The target is the bacterial ribosomal silencing factor RsfS.

Target sequence: MTEEDAYKTARQVVEYALTKKAQDIWLMHIGHLSSIADYFVICQGDSEVQVRAIADAIVDGMQDEGVQVWHREGYDYLHWVLLDYVDVVVHVFHKDTRPFYGLERLWGDAEKEIFSE

Starting binder sequence: SWRFYLFQFIFELQSGEYSYDELKELLENFVEAAKEEPGMSDEEIKEIFVELVSEVVDEEELKELEELLEEVLEEQ

Folding the sequences together gives this model.
């Protein structure tokens, strides 16, 4: 997957997250700072139910686009759900959990786009 | 996903309240998950580990943690 294709994937993820009213969505360009991924998408829900709904909307929507999630983690507690699309890594946090991990701080120099509402 | 376990390891390091047994268990999970990825070599595992861990610990601690990773890689 090219970096341009990864950006398109990340933007599609954002669109599906918005359908379930995910908040404080950060699309971060990681690829020039790290070998881990090209982009992170980090967002939050207000409750465990909303976290599940956001994660499900992303997985189902991306599957309809022909993009299969490689791995998914965190569904047992729904406080930090990770959806691994290889070049794009999606983090769906419960609002109370996101500040504790502070994942955005680890790549504070990354270029980013923020989506609200 | 090996990314999940690596991030858990990083967060545990940053907490400052960990035992090396706990860290080793997280590394075992990380390595096991990483080896499930086709084409993932021990050298690539080490490179990814150093990249992230070097951002959160000093050089002396990194050396100790690299030795722990080597031990885990040899066991698996």
């Amino acid at each position: 997957m090219t970096e341009e294709d990864a950006y398109k994937t990340a933007r599609q993820v954002v669109e599906y997250a918005l359908t379930k009213k995910a908040q404080d969505i950060w699309l971060m360009h990681i690829g020039h700072l790290s070998s881990i991924a090209d982009y992170f998408v980090i967002c939050q829900g207000d409750s465990e139910v909303q976290v599940r709904a956001i994660a499900d909307a992303i997985v189902d929507g991306m599957q309809d686009e022909g993009v299969q999630v490689w791995h998914r983690e965190g569904y047992d507690y729904l406080h930090w759900v990770l959806l691994d699309y290889v070049d794009v890594v999606v983090h769906v946090f419960h609002k109370d959990t996101r500040p504790f991990y502070g994942l955005e701080r680890l790549w504070g120099d990354a270029e980013k786009e923020i989506f609200s509402e | 996903s090996w990314r999940f376990y690596l991030f858990q390891f990083i967060f545990e390091l940053q907490s400052g309240e960990y035992s090396y047994d706990e860290l080793k268990e997280l590394l075992e999970n990380f390595v096991e998950a990483a080896k499930e990825e086709p084409g993932m070599s021990d050298e690539e595992i080490k490179e990814i580990f150093v990249e992230l861990v070097s951002e959160v610990v000093d050089e002396e601690e990194l050396k100790e943690l690299e030795e722990l990773l080597e031990e885990v890689l040899e066991e698996q």

All structures and binding effects described here come from computation rather than measurement.

## Ser1His/Val56Tyr

In the starting binder, the first running best, Ser1 hydrogen-bonds to target Glu73 and Asp84, while Val56 grazes target Leu106. This mutant's predicted binding is weaker than that of the running best. No reliable pose emerges, so the cause remains unclear.

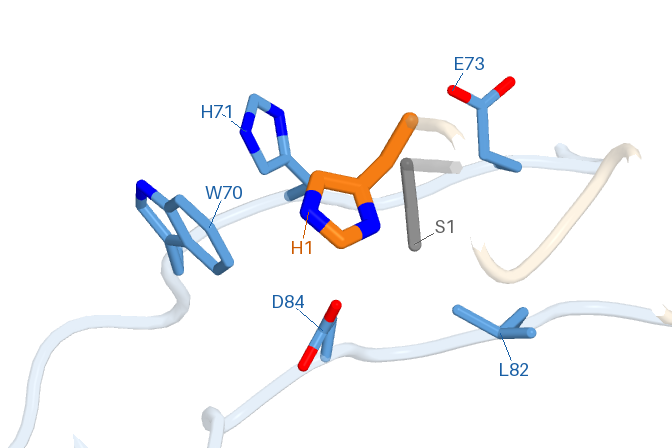
Ser1His near target Glu73 and Asp84, with the old side chain gray, the new one orange and target residues blue. Throughout, dashed lines are the polar contacts of just the one model drawn; a bond that most other predictions lack is treated as absent in the text.

## Gln14Lys/Glu55Lys

Neither Gln14 nor Glu55 of the binder touches the target consistently. In terms of predicted binding, these replacements make the binder far superior to the running best, and both are carried forward. Lys55 lies against target Leu106 and Trp107 and hydrogen-bonds to the Leu106 backbone. This plausibly outweighs placing Lys14 near the like charge of target Arg105, although neither replacement is tested alone.

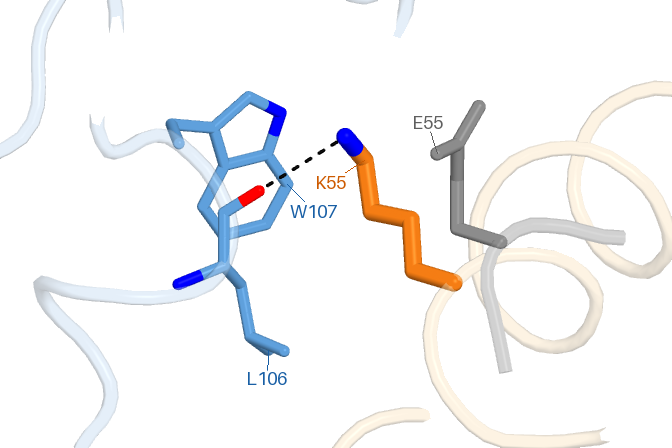
Glu55Lys beside target Leu106 and Trp107.

## Trp2Leu/Phe11Ile

Binder Trp2 rests on target Ile36, and Phe11 on target Trp80, Tyr101 and Leu103. Modelled binding deteriorates versus the running best. Leu2 makes no lasting contact and Ile11 misses Leu103, suggesting that the smaller side chains cover less hydrophobic surface.

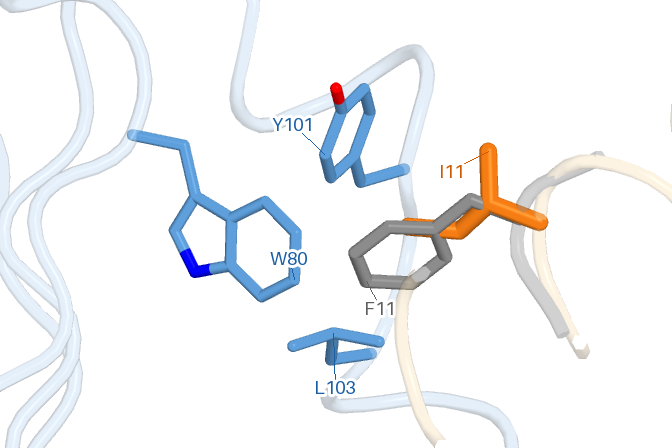
Phe11Ile with target Trp80, Tyr101 and Leu103.

## Arg3Tyr/Phe7Leu

Binder Arg3 forms a salt bridge with target Asp84 and hydrogen bonds to the target backbone at Ile36 and Val86. Binder Phe7 sits among target Phe40, Trp80, His91, Leu103 and Trp107. Binding is computed to be far weaker than that of the running best. The mutant cannot be placed confidently, but losing the charge at position 3, the ring at position 7 or both could be responsible.

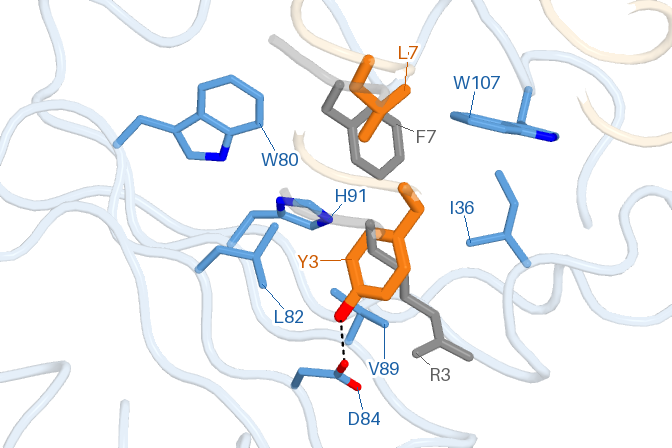
Arg3Tyr/Phe7Leu with target Ile36, Trp80, Asp84 and Trp107.

## Phe4Ile/Leu6Lys

On the binder's first helix, Phe4 meets target Glu73, Trp80 and Leu82, while Leu6 has no stable partner. The replacements are expected to make the binder far inferior to the running best. Ile4 keeps those three neighbours, Lys6 reaches target Ile36, and binder Ser1 releases target Asp84. These shifts do not readily explain so large a loss.

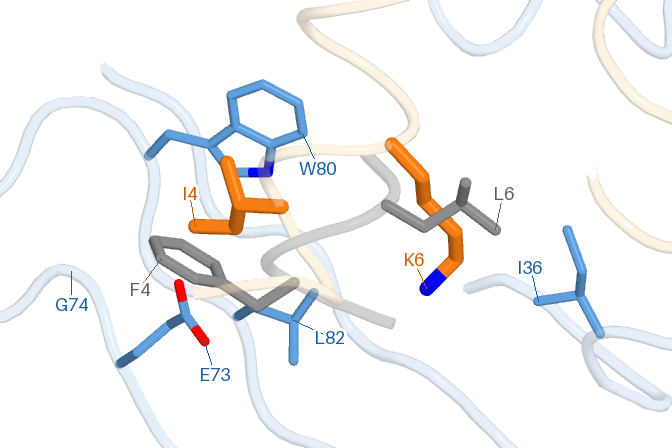
Phe4Ile/Leu6Lys with target Ile36, Glu73, Trp80 and Leu82.

## Phe11Met/Glu37Asp

Binder Phe11 covers target Trp80, Tyr101 and Leu103, and the binder's loop residue Glu37 brushes target Trp70. Predicted binding holds steady, and the running best is retained. Met11 loses Leu103, while Asp37 hydrogen-bonds to target Trp70 and His71. Flexible methionine may be a passable substitute, or the two effects may cancel.

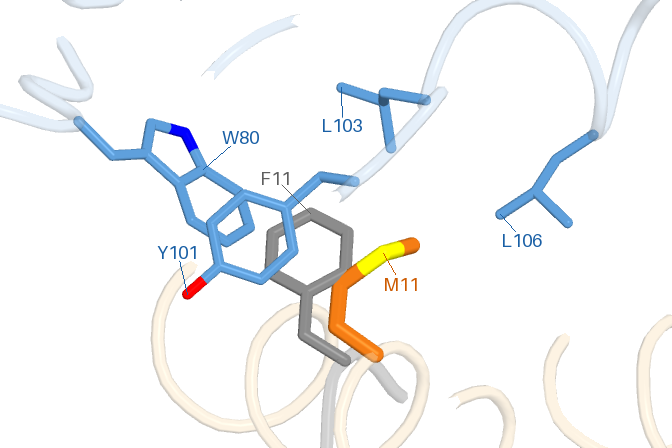
Phe11Met with target Trp80, Tyr101 and Leu103.

## Arg3His/Phe11Ile

Binder Arg3 pairs with target Asp84, and Phe11 spans target Trp80, Tyr101 and Leu103. This mutant's modelled binding is far weaker than that of the running best. His3 loses the salt bridge and the bond to target Val86, as might be expected of a shorter, mostly neutral side chain. Ile11 retains only Tyr101, so both replacements may contribute.

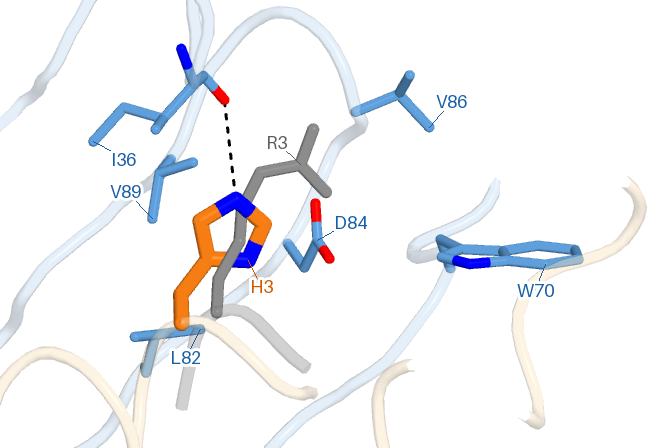
Arg3His near target Ile36, Asp84 and Val86.

## Arg3Lys/Ile48Val

Binder Arg3 links target Asp84, Ile36 and Val86, while Ile48, on the binder's third helix, skims target Ser35 and Ile36. In terms of predicted binding, the mutant is superior to the running best, and both replacements are carried forward. Lys3 preserves the salt bridge and both backbone bonds, Val48 settles against Ile36, and binder Glu37 gains hydrogen bonds to target Trp70 and His71. A closer fit around Ile36 is plausible, but neither replacement can be credited alone.

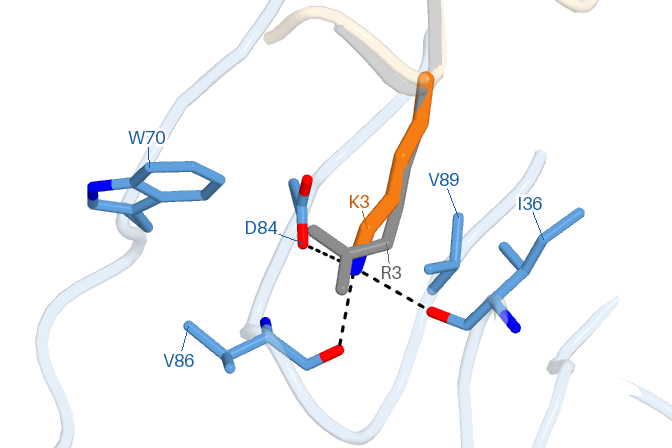
Arg3Lys near target Ile36, Asp84 and Val86.

## Trp2Leu/Phe7Asn

Binder Trp2 only grazes target Ile36 and Trp70, whereas Phe7 fills the target's aromatic pocket around Phe40, Trp80 and Trp107. Computed binding deteriorates sharply versus the running best. No dependable pose results, but a small polar amide probably suits that pocket poorly.

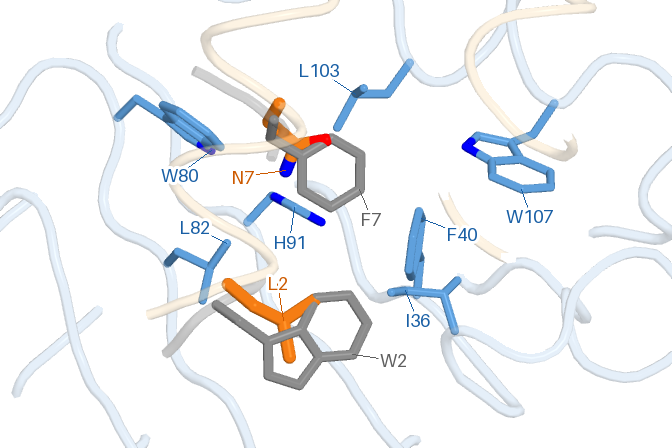
Trp2Leu/Phe7Asn with target Ile36, Phe40, Trp80 and Trp107.

## Trp2Leu/Glu51Trp

Binder Trp2 makes marginal contact, while binder Glu51 hydrogen-bonds to Ser34 and Ser35 in a target loop. Predicted binding is far weaker than that of the running best. Leu2 has no steady partner. Trp51 spreads over target Ile30, Leu33, Ser34, Ile36 and Trp107 and bonds to the Leu33 backbone, while binder Ser1 loses target Asp84. The added packing apparently cannot replace the lost polar bonds.

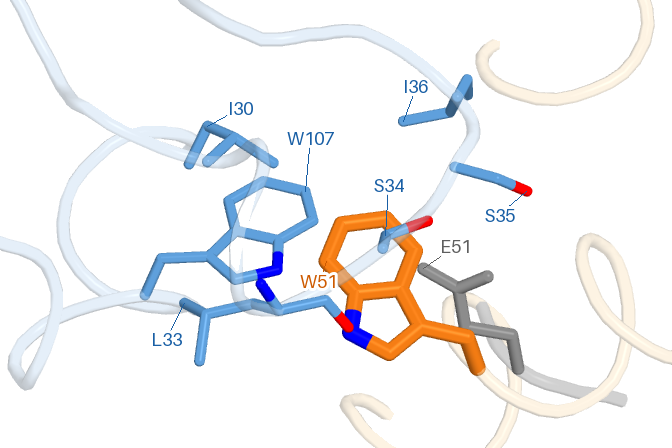
Glu51Trp beside target Leu33, Ser34, Ser35 and Trp107.

## Lys3Gln/Ile10Val

Binder Lys3 pairs with target Asp84, and Ile10 just reaches target Leu106. The replacements are expected to make the binder far inferior to the running best. Gln3 still bonds to target Ile36 but loses Asp84 and Val86, and Val10 makes no regular contact. The missing positive charge is the likelier cause.

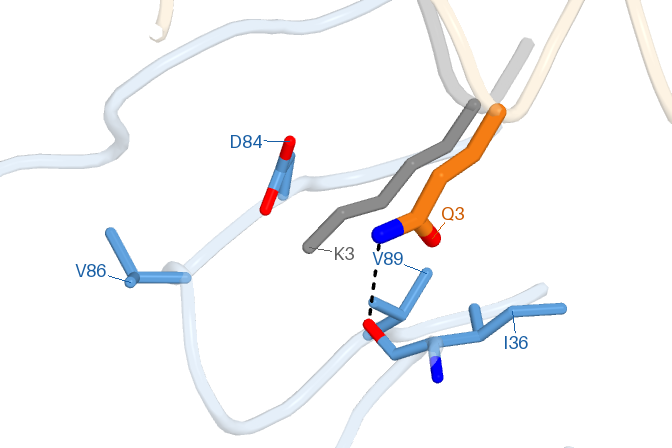
Lys3Gln near target Ile36, Asp84 and Val86.

## Lys3Trp/Phe4Trp

Binder Lys3 holds target Asp84, while Phe4 lies across target Glu73, Gly74, Trp80 and Leu82. Modelled binding deteriorates greatly versus the running best. Trp4 keeps the same neighbours, and Trp3 exchanges the salt bridge and hydrogen bonds for packing against target Ile36, Ala37, Phe40 and Val89. Bulk seems a poor substitute for charge here.

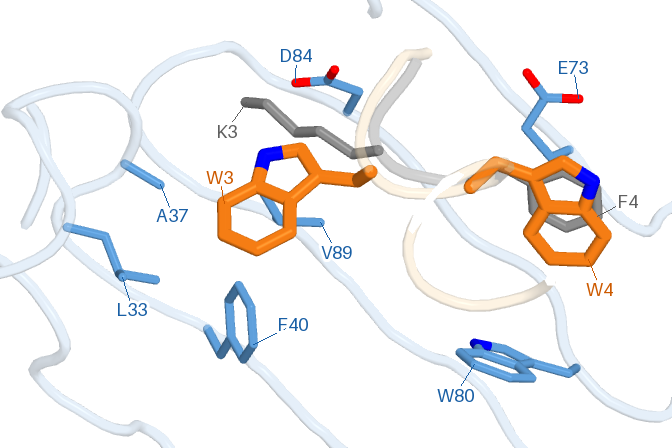
Lys3Trp/Phe4Trp with target Phe40, Glu73, Trp80 and Asp84.

## Phe4Tyr/Pro38Ala

Binder Phe4 contacts target Glu73, Gly74, Trp80 and Leu82, and Pro38 leans on target Trp70. Predicted binding is on par with that of the running best, which is kept. Tyr4 retains all but Gly74, suggesting room for a hydroxyl. Ala38 leaves Trp70 and binder Glu37 loses its hydrogen bonds, at no evident cost.

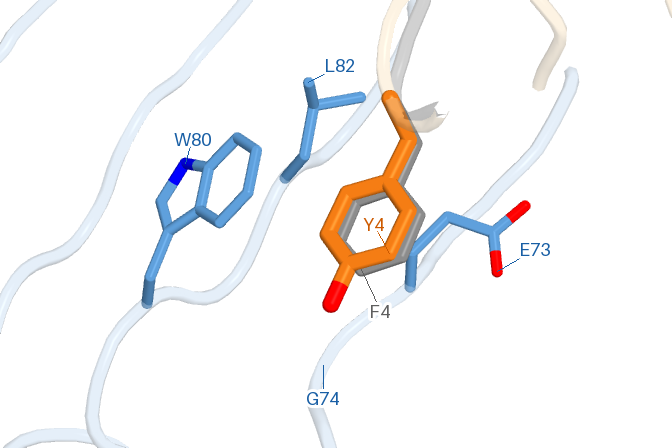
Phe4Tyr with target Glu73, Gly74, Trp80 and Leu82.

## Ser1Thr/Phe11Leu

Binder Ser1 hydrogen-bonds to target Glu73 and Asp84, and Phe11 touches target Trp80, Tyr101 and Leu103. In terms of computed binding, the mutant is far inferior to the running best. Thr1 loses Asp84 and Leu11 loses Leu103, so the added branch, the missing ring or both may matter.

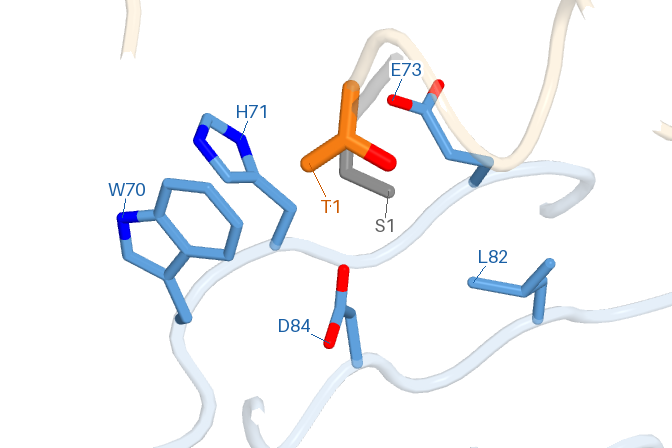
Ser1Thr near target Trp70, His71, Glu73 and Asp84.

## Pro38Glu/Lys55Tyr

Binder Pro38 rests on target Trp70, and Lys55 on target Leu106 and Trp107. Predicted binding deteriorates versus the running best. Both new residues preserve this packing, but the hydrogen bond to the Leu106 backbone disappears, as do those of binder Glu37. Tyrosine probably cannot reproduce the reach of lysine's flexible amine.

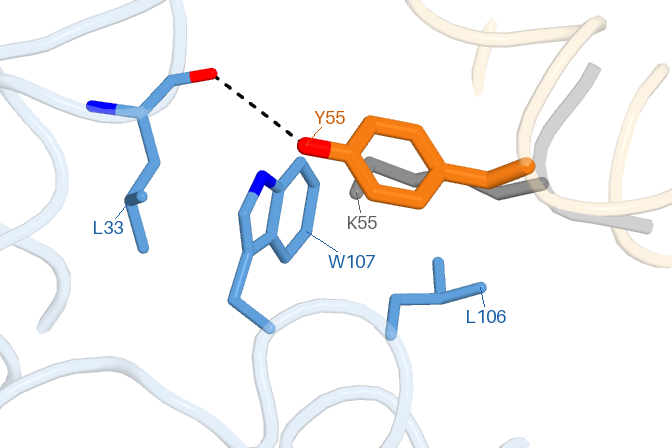
Lys55Tyr beside target Leu33, Leu106 and Trp107.

## Lys3Arg/Lys55Glu

Binder Lys3 engages target Asp84 and Lys55 engages target Leu106 and Trp107; both revert here to their starting residues. Modelled binding is weaker than that of the running best. Arg3 keeps the polar interactions, whereas Glu55 disengages, which points to position 55 without isolating it.

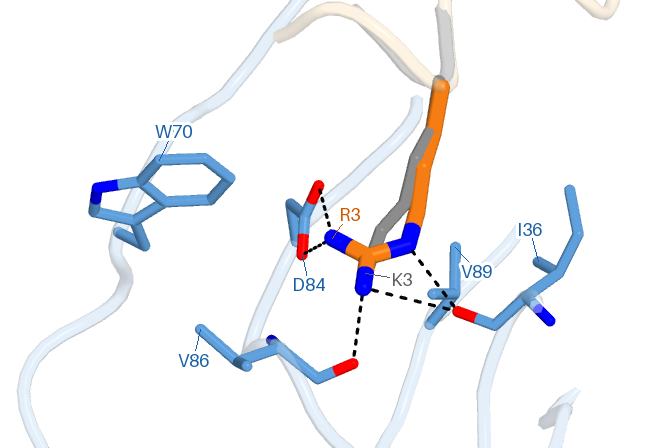
Lys3Arg near target Ile36, Asp84 and Val86.

## Ile10Val/Pro38Ala

Binder Ile10 brushes target Leu106, and Pro38 contacts target Trp70. The replacements are expected to leave binding on par with the running best, and are not adopted. Val10 loses its contact, Ala38 scarcely reaches Trp70, and binder Glu37 again gives up its hydrogen bonds. These peripheral interactions appear dispensable.

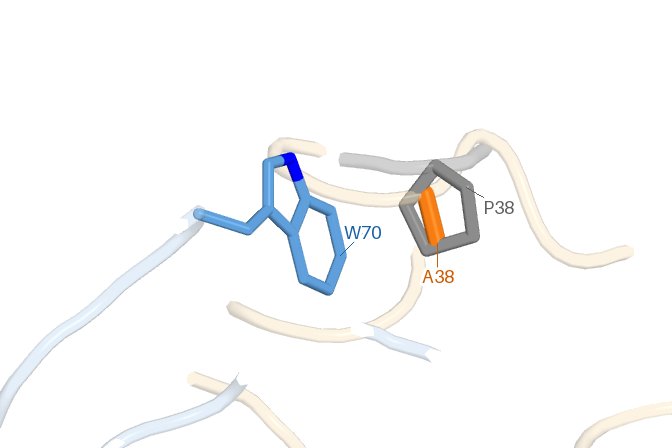
Pro38Ala beside target Trp70.

## Lys3Arg/Phe11Tyr

Binder Lys3 pairs with target Asp84, and Phe11 lies against target Trp80, Tyr101 and Leu103. Computed binding deteriorates versus the running best. Arg3 maintains the salt bridge, while Tyr11 keeps Tyr101 but trades Trp80 and Leu103 for target Phe100. The hydroxyl may displace the ring, although arginine could share the cost.

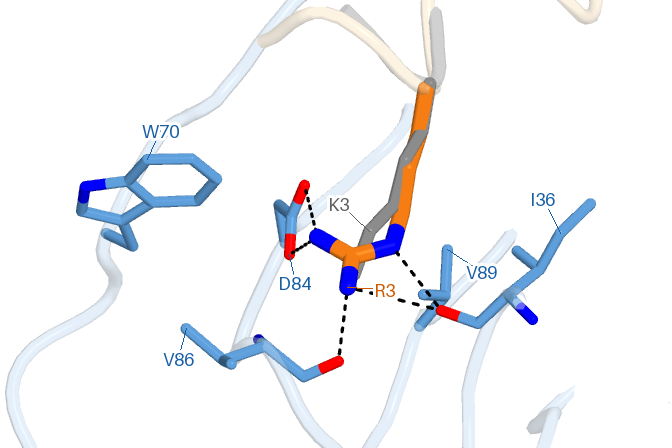
Lys3Arg with target Ile36, Trp70, Asp84 and Val86.

## The final design and the target's preferences

The best design overall carries Arg3Lys/Gln14Lys/Ile48Val/Glu55Lys. Its interface is confidently modelled, and its predicted binding is far stronger than that of the starting binder.

Final binder sequence: SWKFYLFQFIFELKSGEYSYDELKELLENFVEAAKEEPGMSDEEIKEVFVELVSKVVDEEELKELEELLEEVLEEQ

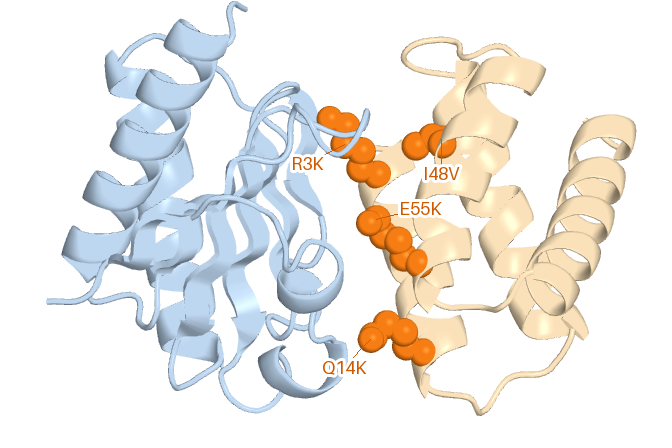
The final complex, with the target pale blue, the binder pale orange and side chains that differ from the start as orange spheres.

Because replacements come in pairs, preferences at single positions are inferences. On the binder's first helix, the predictions favor a long, positive side chain at position 3, which reaches target Asp84 and the backbone of target Ile36 and Val86. They also favor aromatic rings around target Trp80: phenylalanine or tyrosine at binder position 4, and phenylalanine at 7 and 11, with methionine possibly tolerated at 11. A small serine at binder position 1 adds another bond to Asp84.

On the binder's third helix, the predictions favor Glu51 for bonding to target Ser34 and Ser35, hydrophobic Val48 and Leu52 against target Ile36, and Lys55 at the backbone of target Leu106. Binder positions 10, 37 and 38 appear more permissive. The predictions argue against neutral residues at position 3, branched aliphatic or small polar substitutes for the three phenylalanines, and large rings that displace hydrogen bonds at 51 or 55.